Q: The target is a DUF6362 domain-containing protein from Paracoccaceae.

Target sequence: MNVWTPSLVEERLAEAAFVLKRLPEPRRQGYFSTWPAVLHSFGDKVGQEPKPMRVLPSPQAISRMEETLTWTACLEPVDGRIVWMKAHGERWKEICWSAGLHRSAAHQHWQFGLAVIALTLNKRRFNRNLSKQRVIELASGA

Starting binder: SLERLKEMKAELIEMIERLRASDEHSDDEIDDFIDAALELYPEYKAYLREREARGDSGDEDEARALDEIRMAIREGLRLFAEIRYPVR

Structure prediction before any mutation:
């Protein structure tokens, strides 16, 4: 049995956000299958292309990303938004503005969202009347 | 079954197209979409595990259909993430 912690959940969400940014645009699928696959990656000139060669995600990383995207479905919308923005590396100032929350409240929502995901993945039920802090502690003790 | 997966994929694609055509979405519409994506994904994975246990038949039509289903799931999961992400 896997034991999920909020830290492991955070790592997977960050990986998923990273993988998602490196995938082809959604509308290319099925329509533009004839595009030359190597034209852009091999067309860059040696030594001058400063643009870092993007590391293409492995099939395993893509599969993990696909699974991870399903995780936020168990969260209230505000919690999912905060968790997902943080996974994308958004600054707390921007997260707070988007959520309409003070920094400490947004940070607690973030920790709570990670905790709920972790408990859900561990198949642990918890009392919905518990405070966010108690839920966070519960997930960390696992 | 593969035929069931194809039906679920077709429904998911229709939902994706409707959601992308509108800037506003009802809670019910979003819930139906999320439910469709989250129903298809585990059934697709279960089918793949079953196929691997049988040994790959090499059926080209089946492989193509499975790839199309995976692409629809990925597109649906990407759209779900976009709905959750408040930028743009």
């Amino acid at each position: 049995m896997n034991v999920w912690t909020p830290s492991l959940v955070e790592e997977r969400l960050a990986e998923a956000a990273f993988v998602l940014k490196r995938l082809p645009e959604p509308r290319r699928q099925g329509y533009f299958s004839t595009w030359p696959a190597v034209l852009h990656s091999f067309g860059d000139k040696v030594g001058q292309e400063p643009k870092p060669m993007r590391v293409l995600p492995s099939p395993q990383a893509i599969s993990r990303m696909e699974e991870t995207l399903t995780w936020t479905a168990c969260l209230e919308p505000v919690d999912g938004r905060i968790v997902w923005m943080k996974a994308h590396g958004e600054r707390w100032k921007e997260i707070c503005w988007s959520a309409g929350l003070h920094r400490s409240a947004a940070h607690q929502h973030w920790q709570f969202g990670l905790a709920v995901i972790a408990l859900t993945l561990n198949k642990r039920r918890f009392n919905r009347n518990l405070s966010k802090q108690r839920v966070i502690e519960l997930a960390s003790g696992a | 079954s593969l035929e069931r997966l194809k039906e679920m994929k077709a429904e998911l694609i229709e939902m994706i197209e409707r959601l992308r055509a509108s800037d506003e979405h009802s809670d019910d519409e979003i819930d139906d979409f999320i439910d469709a994506a989250l129903e298809l994904y585990p059934e697709y994975k279960a089918y793949l595990r079953e196929r691997e246990a049988r040994g790959d038949s090499g059926d080209e039509d089946e492989a193509r259909a499975l790839d199309e289903i995976r692409m629809a799931i990925r597109e649906g999961l990407r759209l779900f993430a976009e709905i959750r992400y408040p930028v743009r």

All structures and binding effects discussed here are computed, not measured.

The first candidate is Y85K, in the binder's third helix, where the tyrosine rests against target W84. What does lysine do?

A: It is predicted to weaken binding greatly, and no reliable bound arrangement emerges. A flexible, charged side chain is probably a poor replacement for a ring lying against tryptophan.

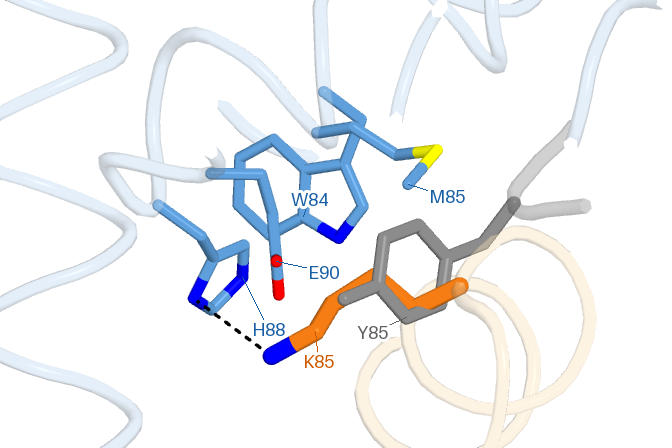
Y85K is shown with target W84, M85 and H88, with the old side chain gray, the new one orange and target residues blue. These views use one predicted model apiece and draw its polar contacts as dashes; the discussion ignores those that don't recur across predictions.

Q: What about Y85H together with M71S? Binder M71, on the same helix, has no lasting target contact.

A: The pair is predicted to destabilize the complex, and the binder's placement is again uncertain. Histidine may be too small and polar to replace tyrosine, though its effect cannot be separated from that of M71S.

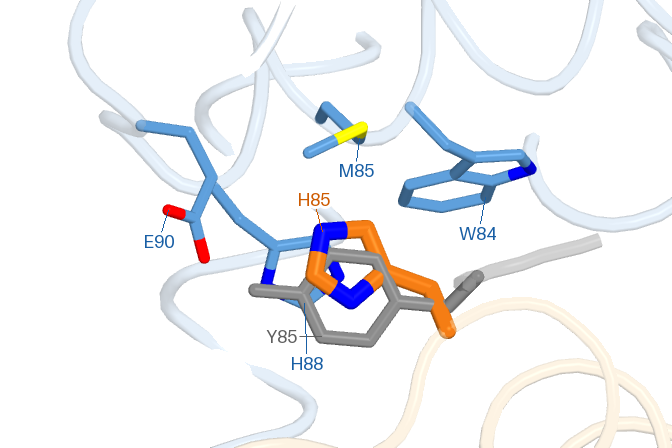
Y85H is shown with target W84, M85 and H88.

Q: Binder R84 lies against target P77. How does R84K fare?

A: Binding is predicted to weaken, with no dependable pose to inspect. Lysine keeps the charge, so arginine's reach or flat guanidinium group may be what matters.

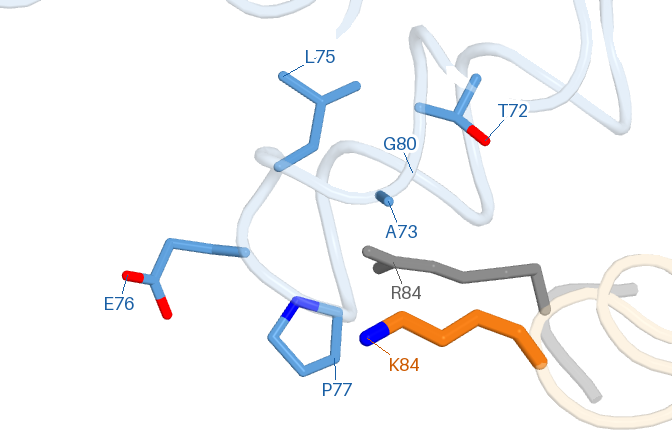
R84K appears with target L75, E76 and P77.

Q: Binder R74 forms a salt bridge with target E66, and binder E75 touches target P26. What happens with R74K and E75M?

A: Together they are predicted to destabilize the complex severely. The pose is too uncertain to assign new contacts. A disturbed salt bridge is plausible, but either substitution could be responsible.

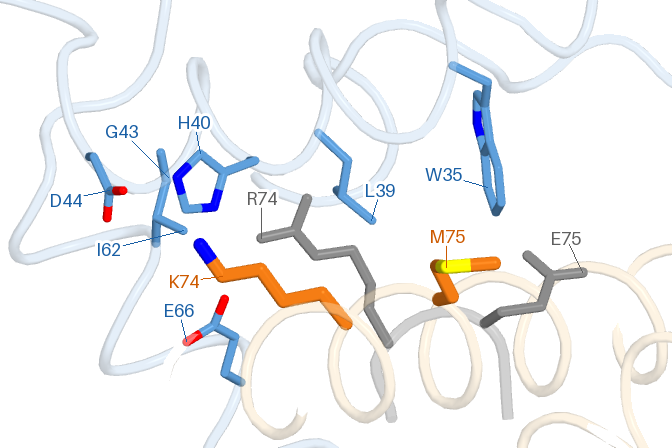
R74K and E75M are drawn with target W35, I62 and E66.

Q: D67L replaces a third-helix aspartate that has no consistent target contact. Does it matter?

A: It is predicted to strengthen binding, and this candidate becomes the current lead. The leucine has no consistent partner either, so the contacts do not explain the gain.

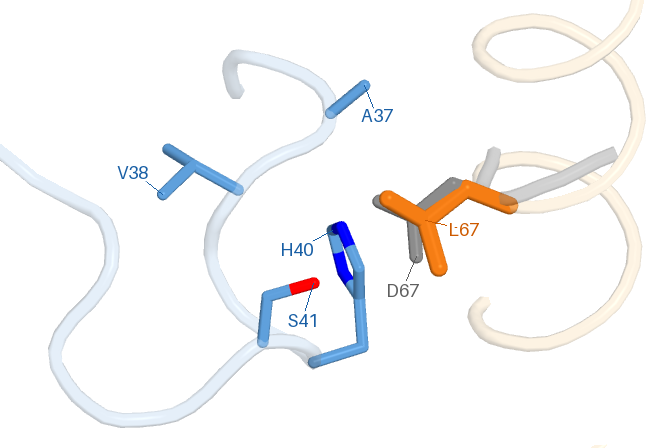
D67L is shown with target A37, V38 and H40, the old binder overlaid on the new pose.

Q: In the current lead, Y85 sits against target G80, R81 and W84. What if Y85F removes its hydroxyl?

A: That is predicted to stabilize the complex, so Y85F joins D67L. The ring keeps those partners and adds target T72 and P77, suggesting that this patch prefers a wholly nonpolar aromatic. Elsewhere, binder E75 loses its packing with target P26, and binder R78 its hydrogen bond to the backbone of target P24.

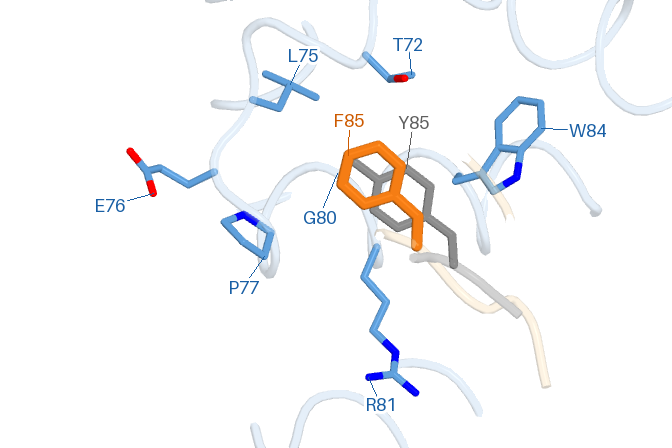
Y85F appears with target T72, P77, G80, R81 and W84.

Q: On the binder's second helix, L38 presses against target T70. What does L38A do?

A: The substitution is predicted to weaken binding sharply. Alanine makes no lasting contact, presumably because it is too short to reach the threonine.

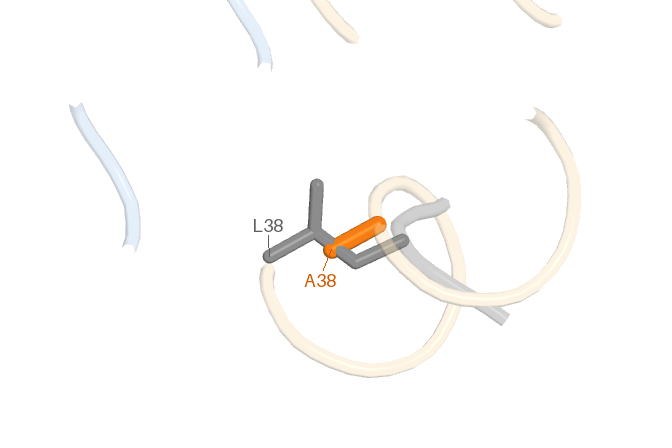
L38A is shown with the old binder overlaid on the new pose.

Q: A turn along, binder Y41 lies across target E67 and T70. And Y41H?

A: Histidine is predicted to destabilize the complex greatly. It keeps target E67 but loses T70, while packing against target E66 passes from binder R74 to L77. As with L38A, uncovering the threonine seems costly.

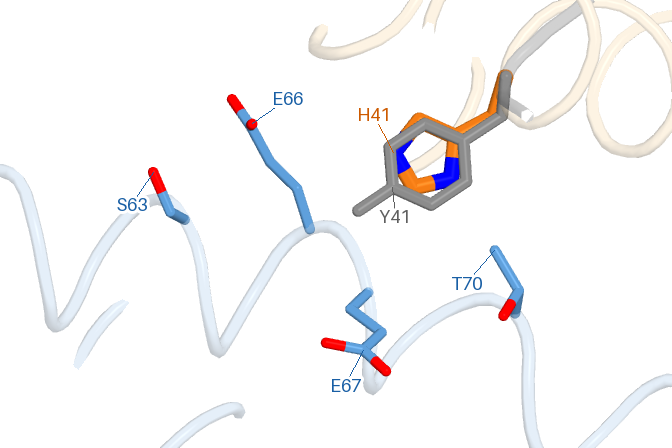
Y41H is drawn with target E66, E67 and T70.

Q: Binder I34, also on the second helix, meets target A73. How does I34F compare?

A: Binding is predicted to weaken substantially. Phenylalanine holds no steady contact, and binder R74 stops packing against target E66, although binder R20 and R84 gain contacts with target R28 and L75, respectively. The ring probably fits poorly in the space isoleucine fills.

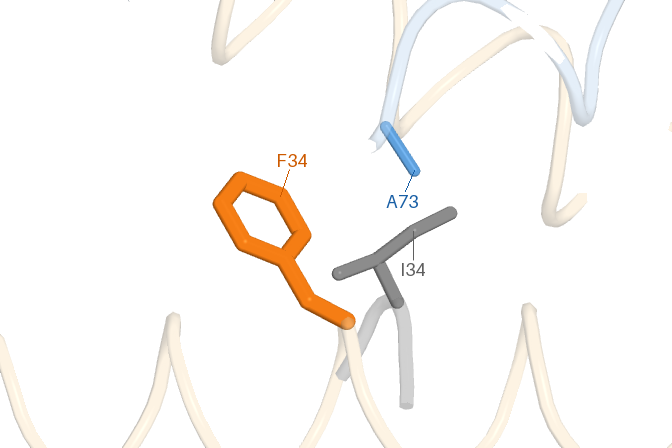
I34F appears with target A73.

Q: Binder E75 only grazes target P26, while F85 occupies the patch around target G80 and W84. What do E75A and F85N do together?

A: They are predicted to destabilize the complex severely. The binder shifts, its A75 meeting target W35 and its N85 hydrogen bonding to target H88, among other rearrangements. Losing the aromatic packing is a likely cause, though neither substitution is tested alone.

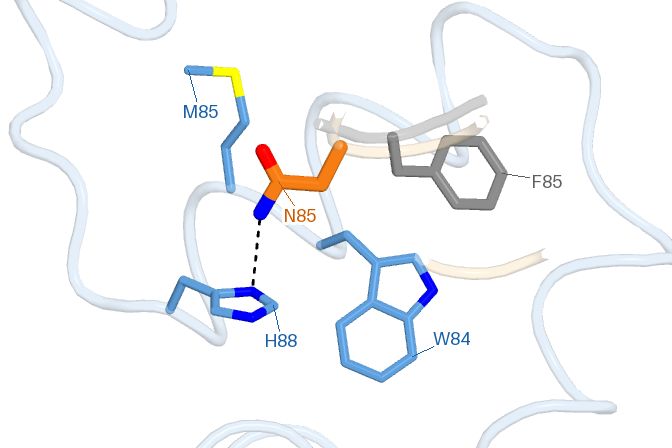
F85N is shown with target W84, M85 and H88, the old binder overlaid on the new pose.

Q: From the binder's third helix, F80 touches target A73. What about F80I?

A: This candidate is predicted to weaken binding greatly. Isoleucine loses the contact, and a new hydrogen bond from binder R84 to the backbone of target L75 does not compensate. The position appears to need the ring's reach as well as its hydrophobicity.

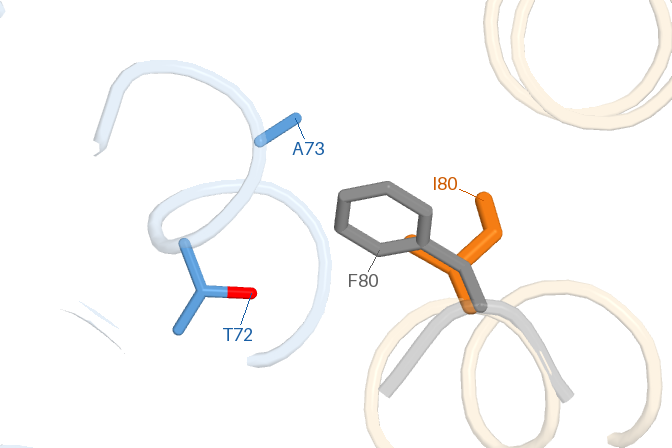
F80I is drawn with target T72 and A73.

Q: E68T changes a third-helix residue with no regular target partner, and F85Y restores the hydroxyl on the ring beside target P77 and W84. What is their combined effect?

A: They are predicted to destabilize the complex considerably. Binder T68 just brushes target P36, and the tyrosine keeps the ring's contacts except target P77. Given the Y85F result, the hydroxyl probably contributes, but E68T may too.

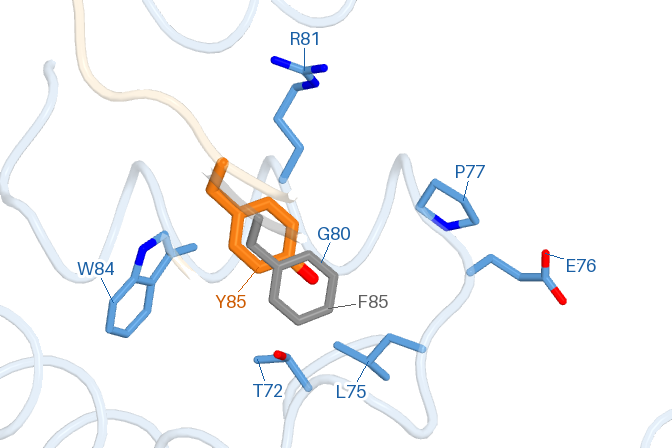
F85Y appears with target T72, P77, R81 and W84.

Q: Binder R70, on the third helix, hydrogen bonds to target S63 and forms a salt bridge with target E66. How does R70Q do?

A: Glutamine is predicted to weaken binding. It offers only a hydrogen bond to target E66, probably a poor trade for the charge pairing and the link to the serine.

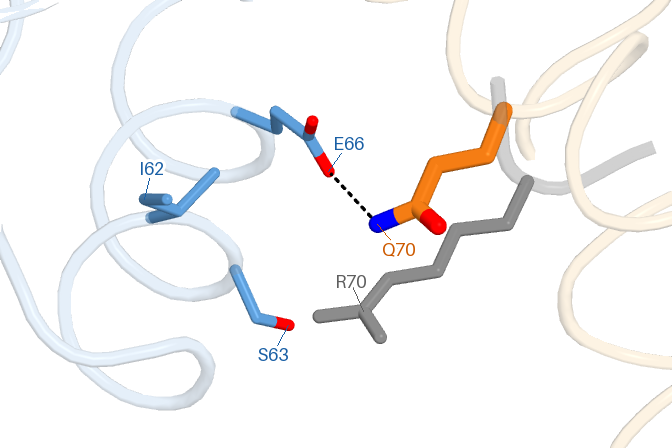
R70Q is shown with target I62, S63 and E66.

Q: E24R reverses a charge in a binder loop, at a position with no steady target contact. What follows?

A: Predicted binding stays about the same, and the current lead is kept. Arginine finds no partner either, which may be why the charge matters little.

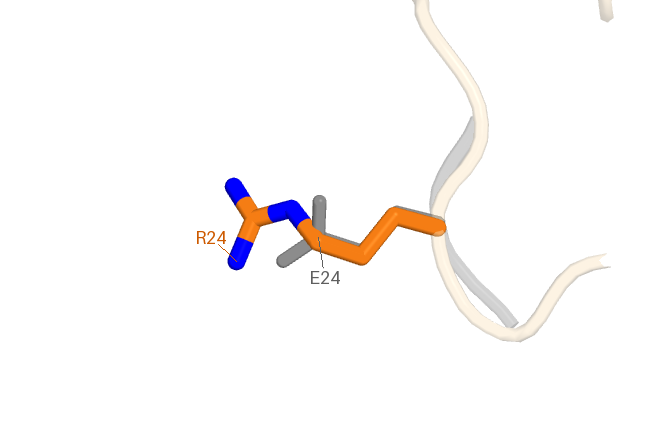
E24R is shown with no target residue near enough to draw.

Q: Binder E17, on the first helix, has no lasting contact, and P86, in the binder's tail, skims target M85. What about E17D with P86G?

A: The pair is predicted to stabilize the complex, and both enter the current lead. Binder D17 lightly touches target R27, and the glycine has no regular partner. Binder A81 and V87 lose contact with target W84 and H88, respectively. Attraction to the arginine or a freer tail might help, but the contacts do not settle it.

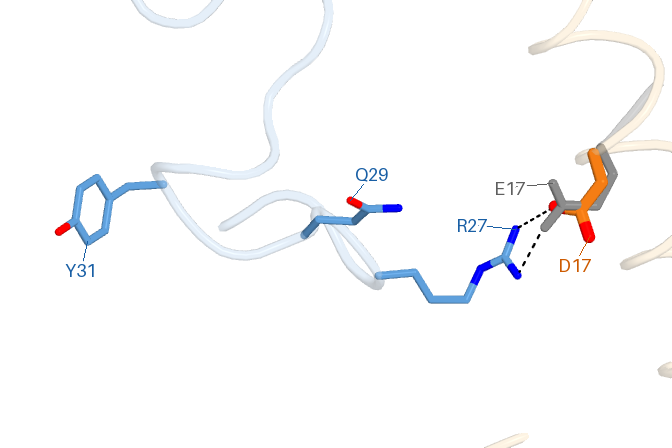
E17D is drawn with target R27, Q29 and Y31.

Q: Suppose I16V, at a first-helix position without steady contact, accompanies F85Y, whose ring still lies against target T72, P77, G80, R81 and W84?

A: That combination is predicted to weaken binding. Binder V16 grazes target R27, and the tyrosine keeps the packing while hydrogen bonding to the backbone of target T72. Binder R74 and V87 also gain contacts. Burying the hydroxyl may cost more than its bond repays, though I16V could share the blame.

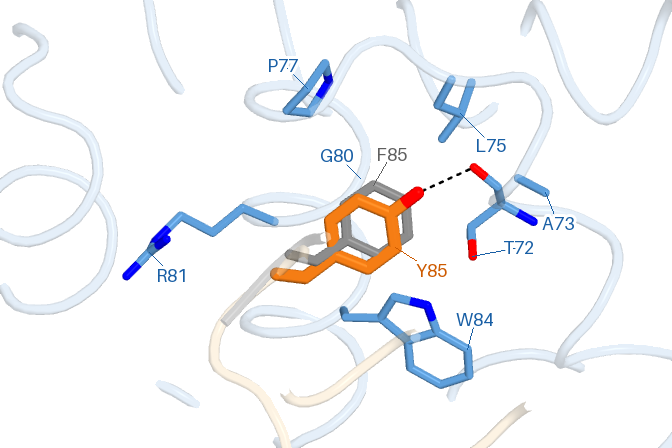
F85Y is shown with target T72, G80, R81 and W84.

Q: The binder's terminal R88 has a salt bridge with target E25. What does R88N change?

A: It is predicted to leave binding essentially unchanged and is not carried forward. Asparagine rests on target W35, while binder R20 and R78 take up contacts with target E25, perhaps offsetting the lost bridge.

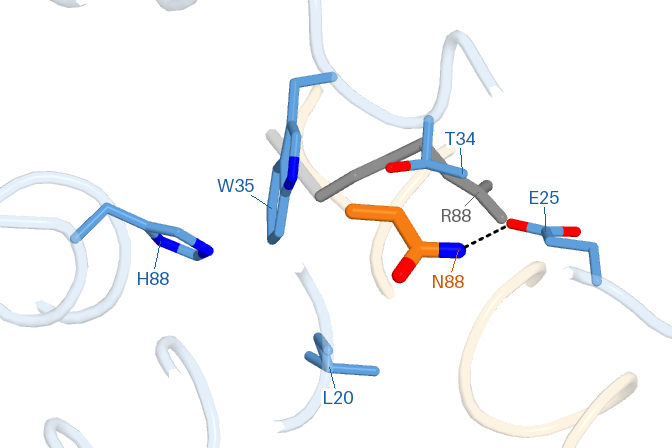
R88N appears with target E25, T34 and W35.

Q: In the current lead, A81 on the third helix has no steady target contact. How does A81I fare?

A: It is predicted to strengthen binding and is kept. Isoleucine reaches target L69 and W84, probably filling a hydrophobic gap that alanine leaves open. Binder R78 gains packing with target E25, and binder R20 meets the like-charged target R28. Binder R70 loses its hydrogen bond to target S63, and binder R74 its packing with target E66.

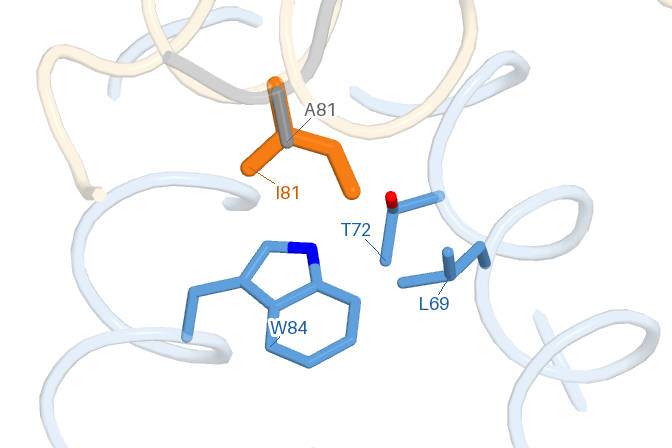
A81I is drawn with target L69, T72 and W84.

Q: Which design is best overall?

A: The one carrying E17D, D67L, A81I, Y85F and P86G. Together these are predicted to strengthen binding greatly over the start, with a confidently modelled interface.

Final binder: SLERLKEMKAELIEMIDRLRASDEHSDDEIDDFIDAALELYPEYKAYLREREARGDSGDEDEARALLEIRMAIREGLRLFIEIRFGVR

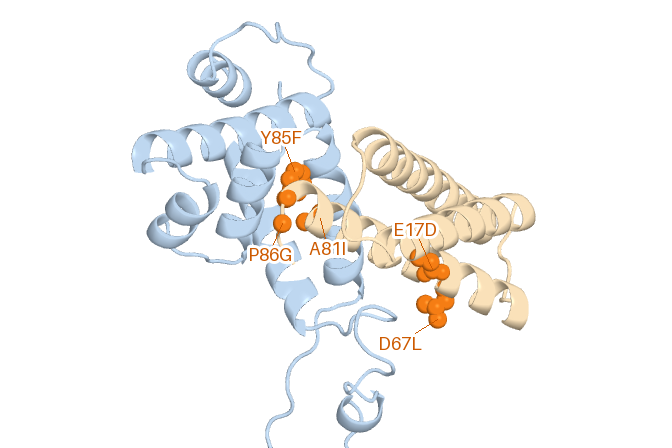
The whole final complex has the target in pale blue, the binder in pale orange and the side chains that differ from the start as orange spheres.

Q: What does this target want from a binder?

A: The predictions favor closely fitted nonpolar packing from the binder's third helix: phenylalanine at 85 against target P77, G80 and W84, isoleucine at 81 against target L69 and W84, and phenylalanine at 80 against target A73. The second helix supports this, with I34 on target A73 and with L38 and Y41 covering target T70.

Around that core, they favor arginines at binder 70 and 84, and probably 74, with 70 and 74 pairing with target E66. The final model also pairs binder D17, E75 and E82 with the target's R27 and R28, though those bridges are not tested individually. Leucine at binder 67 is favored for reasons the contacts leave open.

The predictions argue against polar or charged groups at binder 85, smaller side chains at 38, 41 or 80, a bulky ring at 34, and removing the charge at 70.